The target is a DUF6504 domain-containing protein from a Chloroflexota bacterium.

Target sequence: MATVRGAPINEPILVTAKEHGYFPKAFVWRGQRHAVQAVEQCWTTARRHWRGRVEQHCFRVRTAEATFVLSQDLTRDAWRIDQVISRKR

Starting nanobody, numbered sequentially along the chain: QVQLVESGGGLVQPGGSLRLSCVDSRSILSRYNVNWYRQAPGKERELVAALLPNGHTMYADSVKGRFTISRDNAKNTVYLQMRDLKPEDTAVYYCNLISPRTGEPTPWGQGTQVTVSS

Structure prediction before any mutation:
Amino acid sequence: MATVRGAPINEPILVTAKEHGYFPKAFVWRGQRHAVQAVEQCWTTARRHWRGRVEQHCFRVRTAEATFVLSQDLTRDAWRIDQVISRKR
Amino acid sequence: QVQLVESGGGLVQPGGSLRLSCVDSRSILSRYNVNWYRQAPGKERELVAALLPNGHTMYADSVKGRFTISRDNAKNTVYLQMRDLKPEDTAVYYCNLISPRTGEPTPWGQGTQVTVSS
């Protein structure tokens, strides 16, 4: 069984099933809906940005299609995909 | 070296309560993301609760309203308070630290067994 790690991505997504204080349950990326089967890790990061330091909540999430790293900008409540980690047979 | 020790598990009846502890001998809990996982026989390990350095808590939907994660910095301890326990909560419970800089987890500890049985 081969594991394929994708290149870094920085694309916005729409999180379609999330309750405050609970892990995200689904999101849409490039027109495709992904259901979160499991959240594998949850952490924070700080990123340097032209506007200064940005804090994010980060989630490593497994779906039927791939494992993704998602981030939530705490100031704007905006979500993005940071990375795609694909598992192939 | 970071050493995490889980404790507080046991046998309880449905509807009961337990408080699990995760102790860090190196006093770094306040700077790290603390994730609580559980693994039932034949199932994948699943994340059930997270306590982030900014004080925010996050939970899996499966434990909604029943589990509370907290920290006692004086004792270098993070707790998982479990209430209204159900047979499906039966599992070995693990705590793990995730670096806020790198996202790297600590090695898994031995865990603590929780058994909810009528």

Every structure and every effect on binding described here comes from computation, not from an experiment.

## Design 1

If the binder's N33→Y + N35→W variant were made, would it lose grip on the target?

Result: Yes, its predicted grip would loosen sharply. In the starting binder's CDR1, N33 rests against target W43 and hydrogen-bonds to the backbone of target T44, while N35 bonds to the backbone of target C42. The variant cannot be placed reliably, perhaps because large rings do not fit so close to this strand. The starting binder remains the parent sequence, on which the next swaps are made.

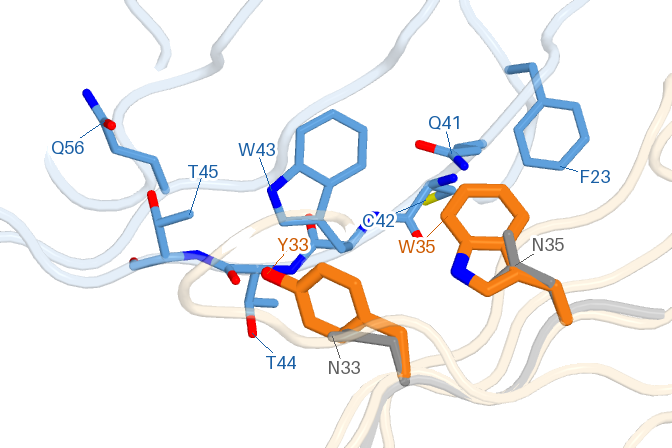
N33→Y + N35→W is overlaid on the parent's pose near target C42, W43 and T44, with old side chains gray, new ones orange and target residues blue. In every panel, a dashed line is a polar contact in that particular model; a bond that most other predictions lack is treated as absent in the text.

## Design 2

Could H56→Q + M58→V cost the binder some of its grip?

Result: Yes, the modelled grip loosens greatly, and the parent sequence stays. In CDR2, H56 hydrogen-bonds to target H57, whereas Q56 finds no lasting partner. V58 still meets target G21, Y22 and F23 but, being shorter than methionine, misses target F59. Binder L52 also loses target C42 and W43. Either swap could be responsible.

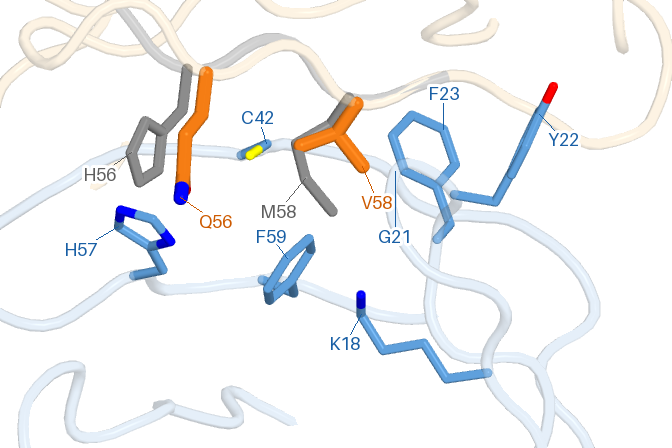
H56→Q + M58→V is shown with target G21, Y22, F23, H57 and F59.

## Design 3

Is it true, as a colleague thinks, that L52→E + Y59→K binds more poorly than the parent sequence?

Result: Yes, predicted binding is weaker, and both CDR2 swaps are dropped. L52 covers target C42, W43, T44 and H57; E52 reaches only H57, which binder H56 now loses. K59 preserves the tyrosine's backbone hydrogen bonds to target G21 and F23 and its contact with Y22. This suggests that a charge at 52 is a poor substitute for nonpolar packing.

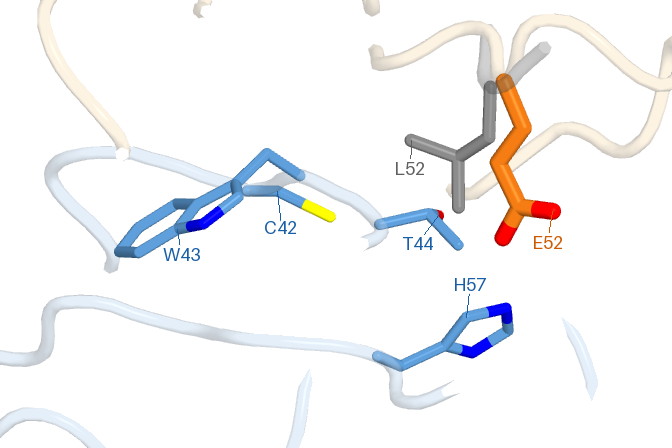
L52→E is shown with target C42, W43, T44 and H57.

## Design 4

Would an N35→S + Y59→G variant lose grip on the target?

Result: Yes, its computed grip would be far looser, so the parent sequence stands. No dependable bound structure emerges. Serine in CDR1 may be too short to reach the backbone of target C42, while glycine removes the CDR2 ring that lies against target Y22 and may make the backbone too flexible.

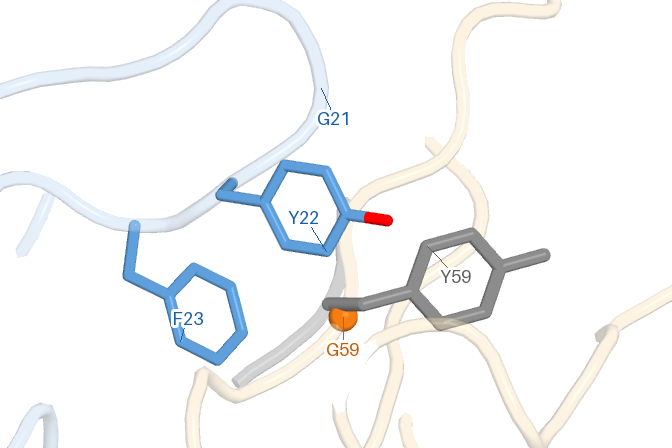
Y59→G is overlaid on the parent's pose beside target G21, Y22 and F23.

## Design 5

Could N33→D + V34→I weaken the binder's hold?

Result: No, the predicted hold stays about as before, and neither CDR1 swap is adopted. D33 keeps the asparagine's contacts and adds packing and a side-chain hydrogen bond with target T44. Position 34 has no stable contact either way. Elsewhere, binder M58 gains target K18 and binder G103 gains target Q41, but binder H56 loses its bond to target H57, so the changes may offset one another.

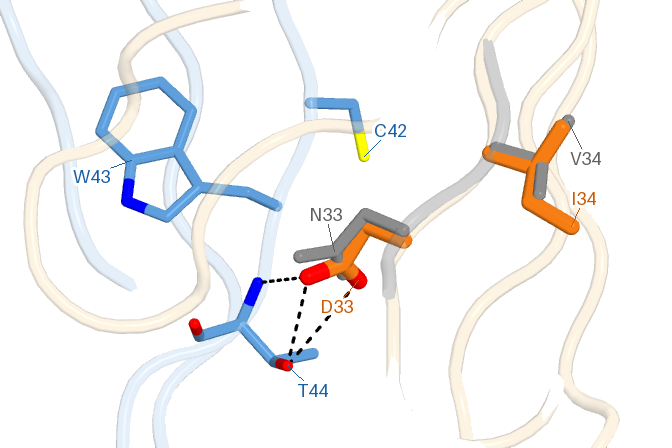
N33→D + V34→I is shown with target C42, W43 and T44.

## Design 6

A colleague expects L52→P + N54→L to bind less well than the parent sequence. Do you agree?

Result: The prediction sides with your colleague, and the swaps are discarded. In CDR2, P52 retains only target T44 from the patch that leucine covers. L54 lies against target T44 and E55 but cannot form the asparagine's hydrogen bond to target H57, and binder H56 loses its own bond there. Both the reduced packing and the missing bonds may matter.

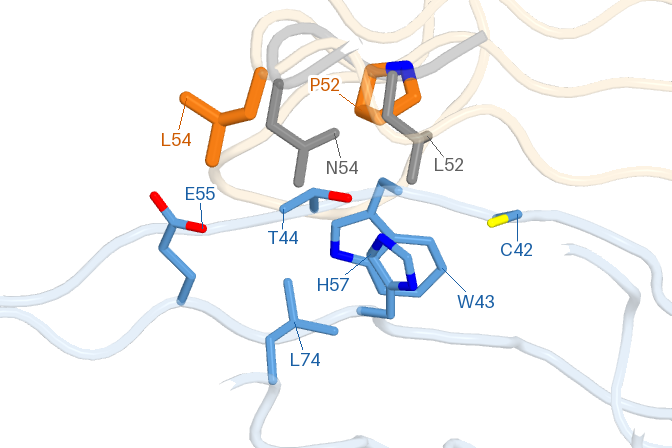
L52→P + N54→L is shown with target C42, W43, T44, E55 and H57.

## Design 7

If the N54→D + H56→S variant were made, would its grip slacken?

Result: No, its predicted grip would tighten, and it becomes the parent sequence. In CDR2, D54 keeps the hydrogen bond to target H57, while S56 only grazes that residue, giving up the histidine's bond and packing. Aspartate may be a better partner for target H57, or serine may relieve crowding, but the contacts alone do not explain the gain.

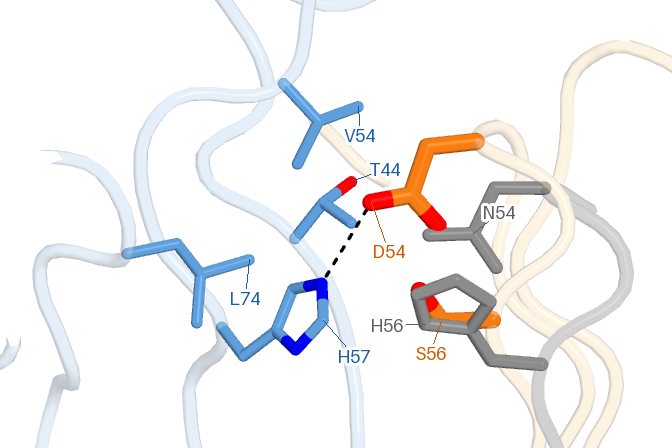
N54→D + H56→S is shown with target T44, V54, H57 and L74.

## Design 8

Could M58→L + I98→N cost the binder some grip?

Result: Yes, the computed grip loosens severely, and neither swap is kept. In the parent sequence, M58 of CDR2 lies among target G21, Y22, F23 and F59, and I98 of CDR3 rests on target Q41 and W43. The variant's placement is uncertain. Branched leucine may fit the aromatic patch poorly, and polar asparagine may be a poor cover for the tryptophan.

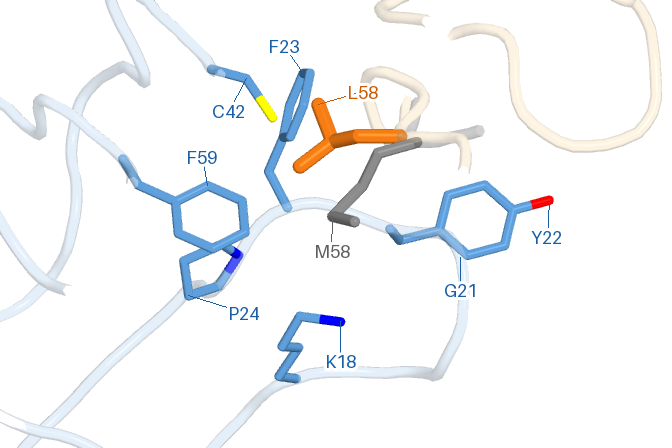
M58→L is overlaid on the parent's pose among target G21, Y22, F23 and F59.

## Design 9

Is a colleague correct that P53→I + Y59→F binds more poorly than the parent sequence?

Result: No, it is predicted to bind more strongly, and both CDR2 swaps are carried forward. F59 keeps the backbone bonds to target G21 and F23 and the packing against Y22, so the tyrosine hydroxyl appears dispensable. I53 only brushes target T44, where proline sits more closely. These contacts offer no clear reason for the improvement.

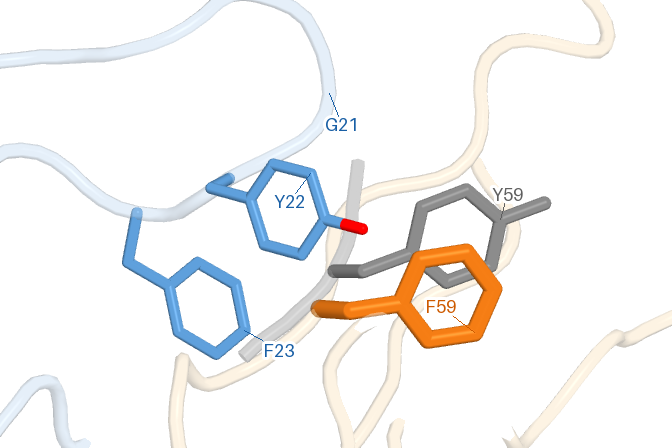
Y59→F is shown with target G21, Y22 and F23.

## Design 10

Would the binder lose grip if it carried N35→Q + F59→E?

Result: Yes, its modelled grip would loosen drastically, leaving the parent sequence in place. With no trustworthy pose, the reasons are tentative. Glutamine's extra length may spoil the CDR1 hydrogen bond to target C42, and glutamate puts a charge where a CDR2 ring meets target Y22.

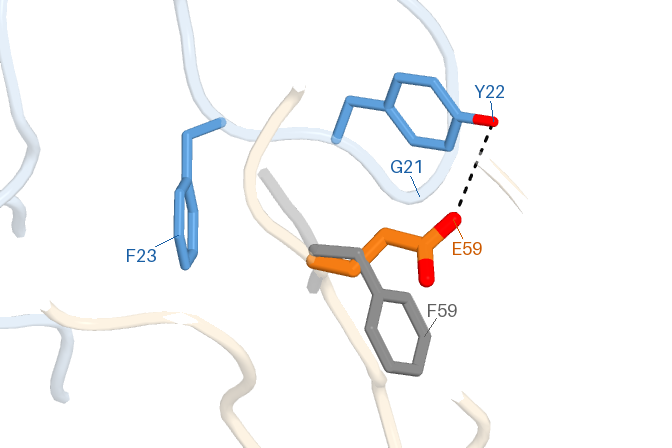
F59→E is shown with target G21, Y22 and F23.

## Design 11

Could N35→P + L52→F loosen the binder's hold?

Result: Yes, the predicted hold is much looser, and the pair is set aside. The variant finds no convincing position on the target. Proline lacks the amide through which CDR1 bonds to the backbone of target C42, and phenylalanine in CDR2 may be too bulky for leucine's place between target C42 and H57.

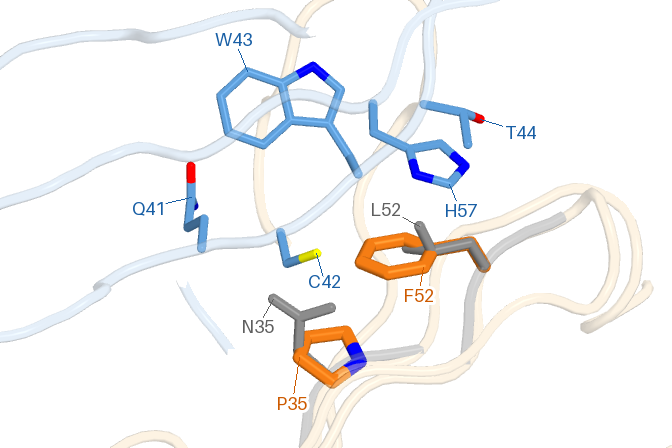
N35→P + L52→F is overlaid on the parent's pose near target C42, W43, T44 and H57.

## Design 12

A colleague suspects that N33→K + I98→D binds more weakly than the parent sequence. Is that so?

Result: Yes, computed binding is far weaker, so the parent sequence is unchanged. N33 in CDR1 and I98 in CDR3 both lean on target W43, and N33 also bonds to target T44. The new contacts cannot be read with confidence. Lysine may be too long for that bond, and aspartate removes the nonpolar surface at 98.

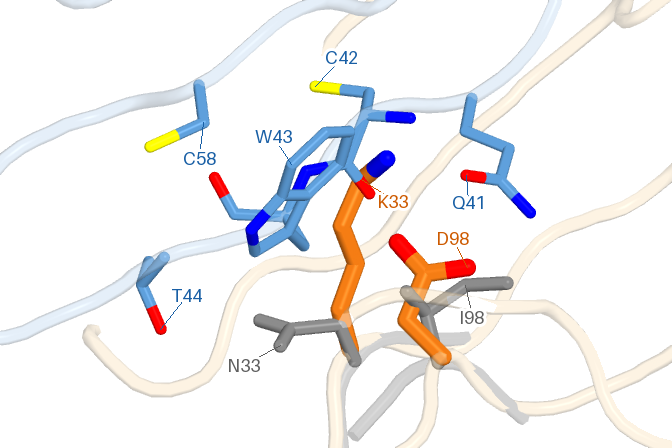
N33→K + I98→D is overlaid on the parent's pose near target Q41, W43 and T44.

## Design 13

If the N33→D + R101→Q variant were made, would it lose grip?

Result: No, its predicted grip would tighten, making it the new parent sequence. In CDR1, D33 keeps target W43, now packs against target T44, and bonds to both that threonine's backbone and its side chain. In CDR3, Q101 skims target A46, whereas arginine has no lasting contact. Binder I53 also settles onto target T44. Since N33→D brings no net gain in design 5, the benefit may depend on its partner swap or on the altered CDR2.

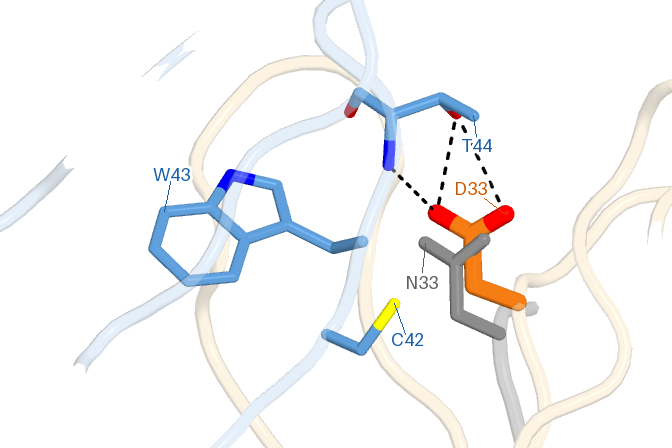
N33→D is shown with target C42, W43 and T44.

## Design 14

Could N35→D + T57→M cost the binder part of its grip?

Result: Yes, the modelled grip falls steeply, and both swaps are dropped. No reliable complex emerges. Aspartate matches asparagine's size but cannot donate a side-chain hydrogen bond, which CDR1 may need at the backbone of target C42. T57 in CDR2 only grazes target G21, though harm from the larger methionine cannot be excluded.

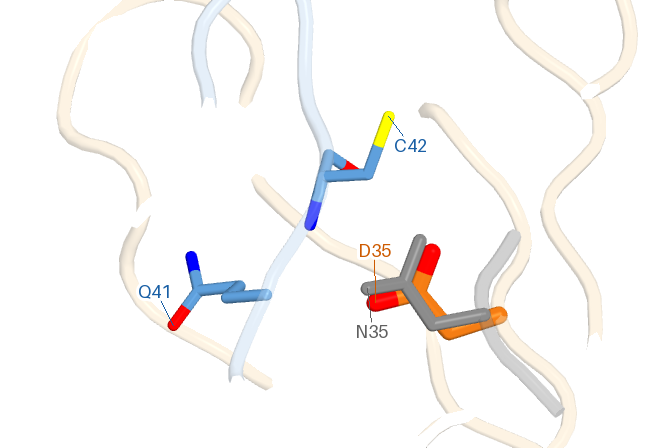
N35→D is overlaid on the parent's pose beside target Q41 and C42.

## Design 15

Does D33→T + F59→M bind more poorly than the parent sequence, as a colleague believes?

Result: Yes, predicted binding is much poorer, and the parent sequence stays. T33 in CDR1 keeps target W43 and the backbone bond to target T44 but loses the other T44 contacts. M59 in CDR2 loses the backbone bonds to target G21 and F23 and hardly meets Y22. Binder A60 leaves target F23, and binder D61 loses its salt bridge to target K25 and nears the like-charged target E19, suggesting that this whole stretch shifts.

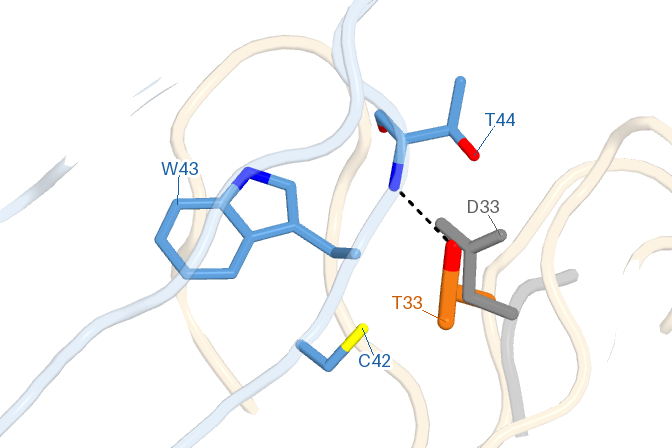
D33→T is shown with target C42, W43 and T44.

## Design 16

Would an N35→S + L52→W variant hold the target less firmly?

Result: Yes, its computed hold would be far weaker, and it is not kept. Its bound position is unresolved. Serine may leave CDR1 short of the backbone of target C42, while tryptophan in CDR2 may overfill the space that leucine occupies by target W43 and H57.

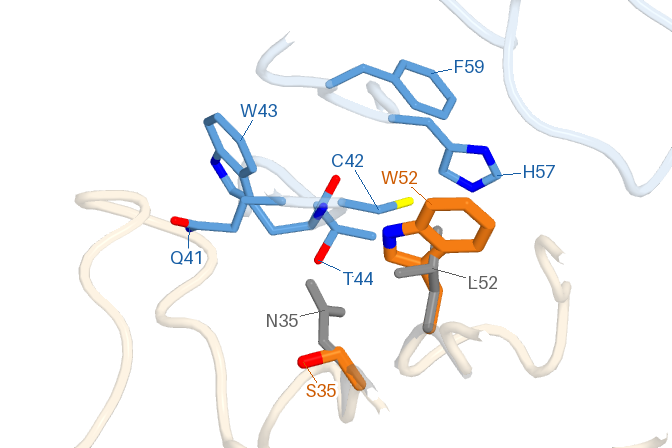
N35→S + L52→W is overlaid on the parent's pose near target C42, W43, T44 and H57.

## Design 17

Could L52→M + D54→N reduce the binder's grip?

Result: No, the predicted grip stays much as before, and the parent sequence is retained. In CDR2, flexible, nonpolar M52 still covers target C42, W43 and H57, though both it and binder I53 lose target T44. N54 only brushes target H57 and L74, without aspartate's hydrogen bond. A new backbone bond between binder Q101 and target T44 may compensate.

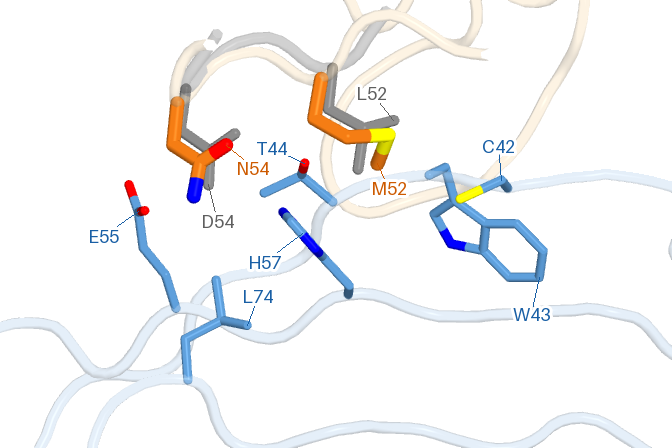
L52→M + D54→N is shown with target C42, W43, T44, H57 and L74.

## Design 18

A colleague thinks T57→S + P100→L binds more poorly than the parent sequence. Would you say the same?

Result: No, modelled binding is comparable, and the swaps are not adopted. S57 in CDR2 grazes target G21 just as threonine does. L100 in CDR3 gives up proline's faint contacts with target T44, T45 and A46. Both positions seem peripheral to the interface.

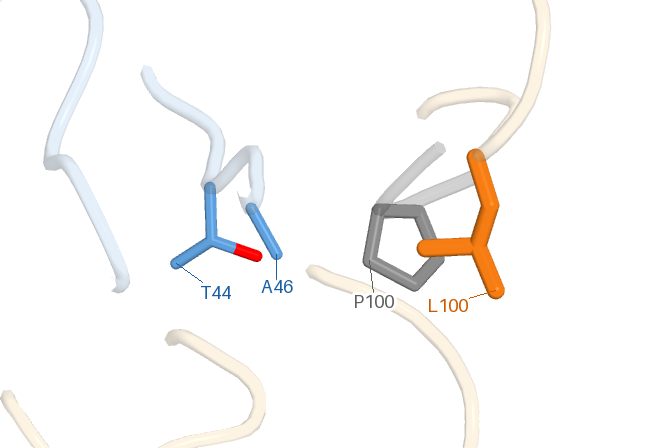
P100→L is shown with target T44 and A46.

## What the target asks of a binder

The best binder overall is design 13, predicted to bind far better than the start. It carries N33→D + P53→I + N54→D + H56→S + Y59→F + R101→Q.

Final sequence: QVQLVESGGGLVQPGGSLRLSCVDSRSILSRYDVNWYRQAPGKERELVAALLIDGSTMFADSVKGRFTISRDNAKNTVYLQMRDLKPEDTAVYYCNLISPQTGEPTPWGQGTQVTVSS

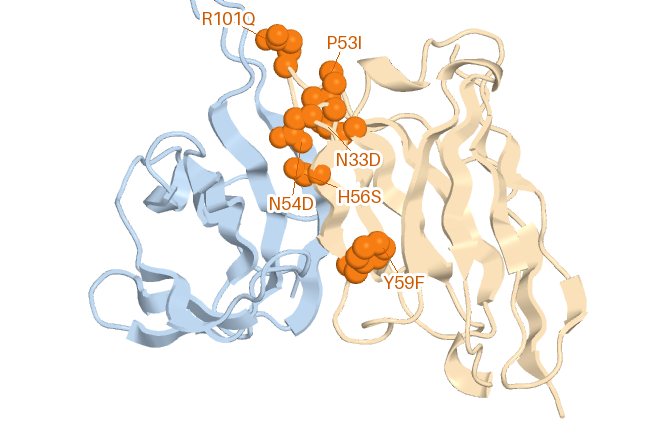
The whole final complex is shown with the target pale blue, the binder pale orange and the side chains that differ from the start as orange spheres.

Because the swaps come in pairs, preferences at single positions are inferences. Along the target strand from E40 to T44, the predictions favor hydrogen bonds to the backbone, supplied by aspartate or asparagine at binder position 33, asparagine at 35 and the framework's Y37. Every design that replaces N35 fares far worse.

Around these bonds, they favor nonpolar side chains of the appropriate size: leucine or methionine at binder position 52 against target C42, W43 and H57, methionine at 58 reaching target F23 and F59, and isoleucine at 98 on target W43. An aromatic residue at binder position 59 suits target Y22, with its backbone bonded to target G21 and F23. Near target H57, the favored binder pair is D54 with a small S56. Framework salt bridges, from binder E44, D61 and K64 to target R62, K25 and E19 respectively, and the packing of binder L47 on target F23 complete the modelled interface, though no swap tests them.

The predictions argue against replacing binder N35, putting charge, proline or large rings at 52, shortening the reach of 58, making 98 polar, or disturbing the backbone pairing at 59.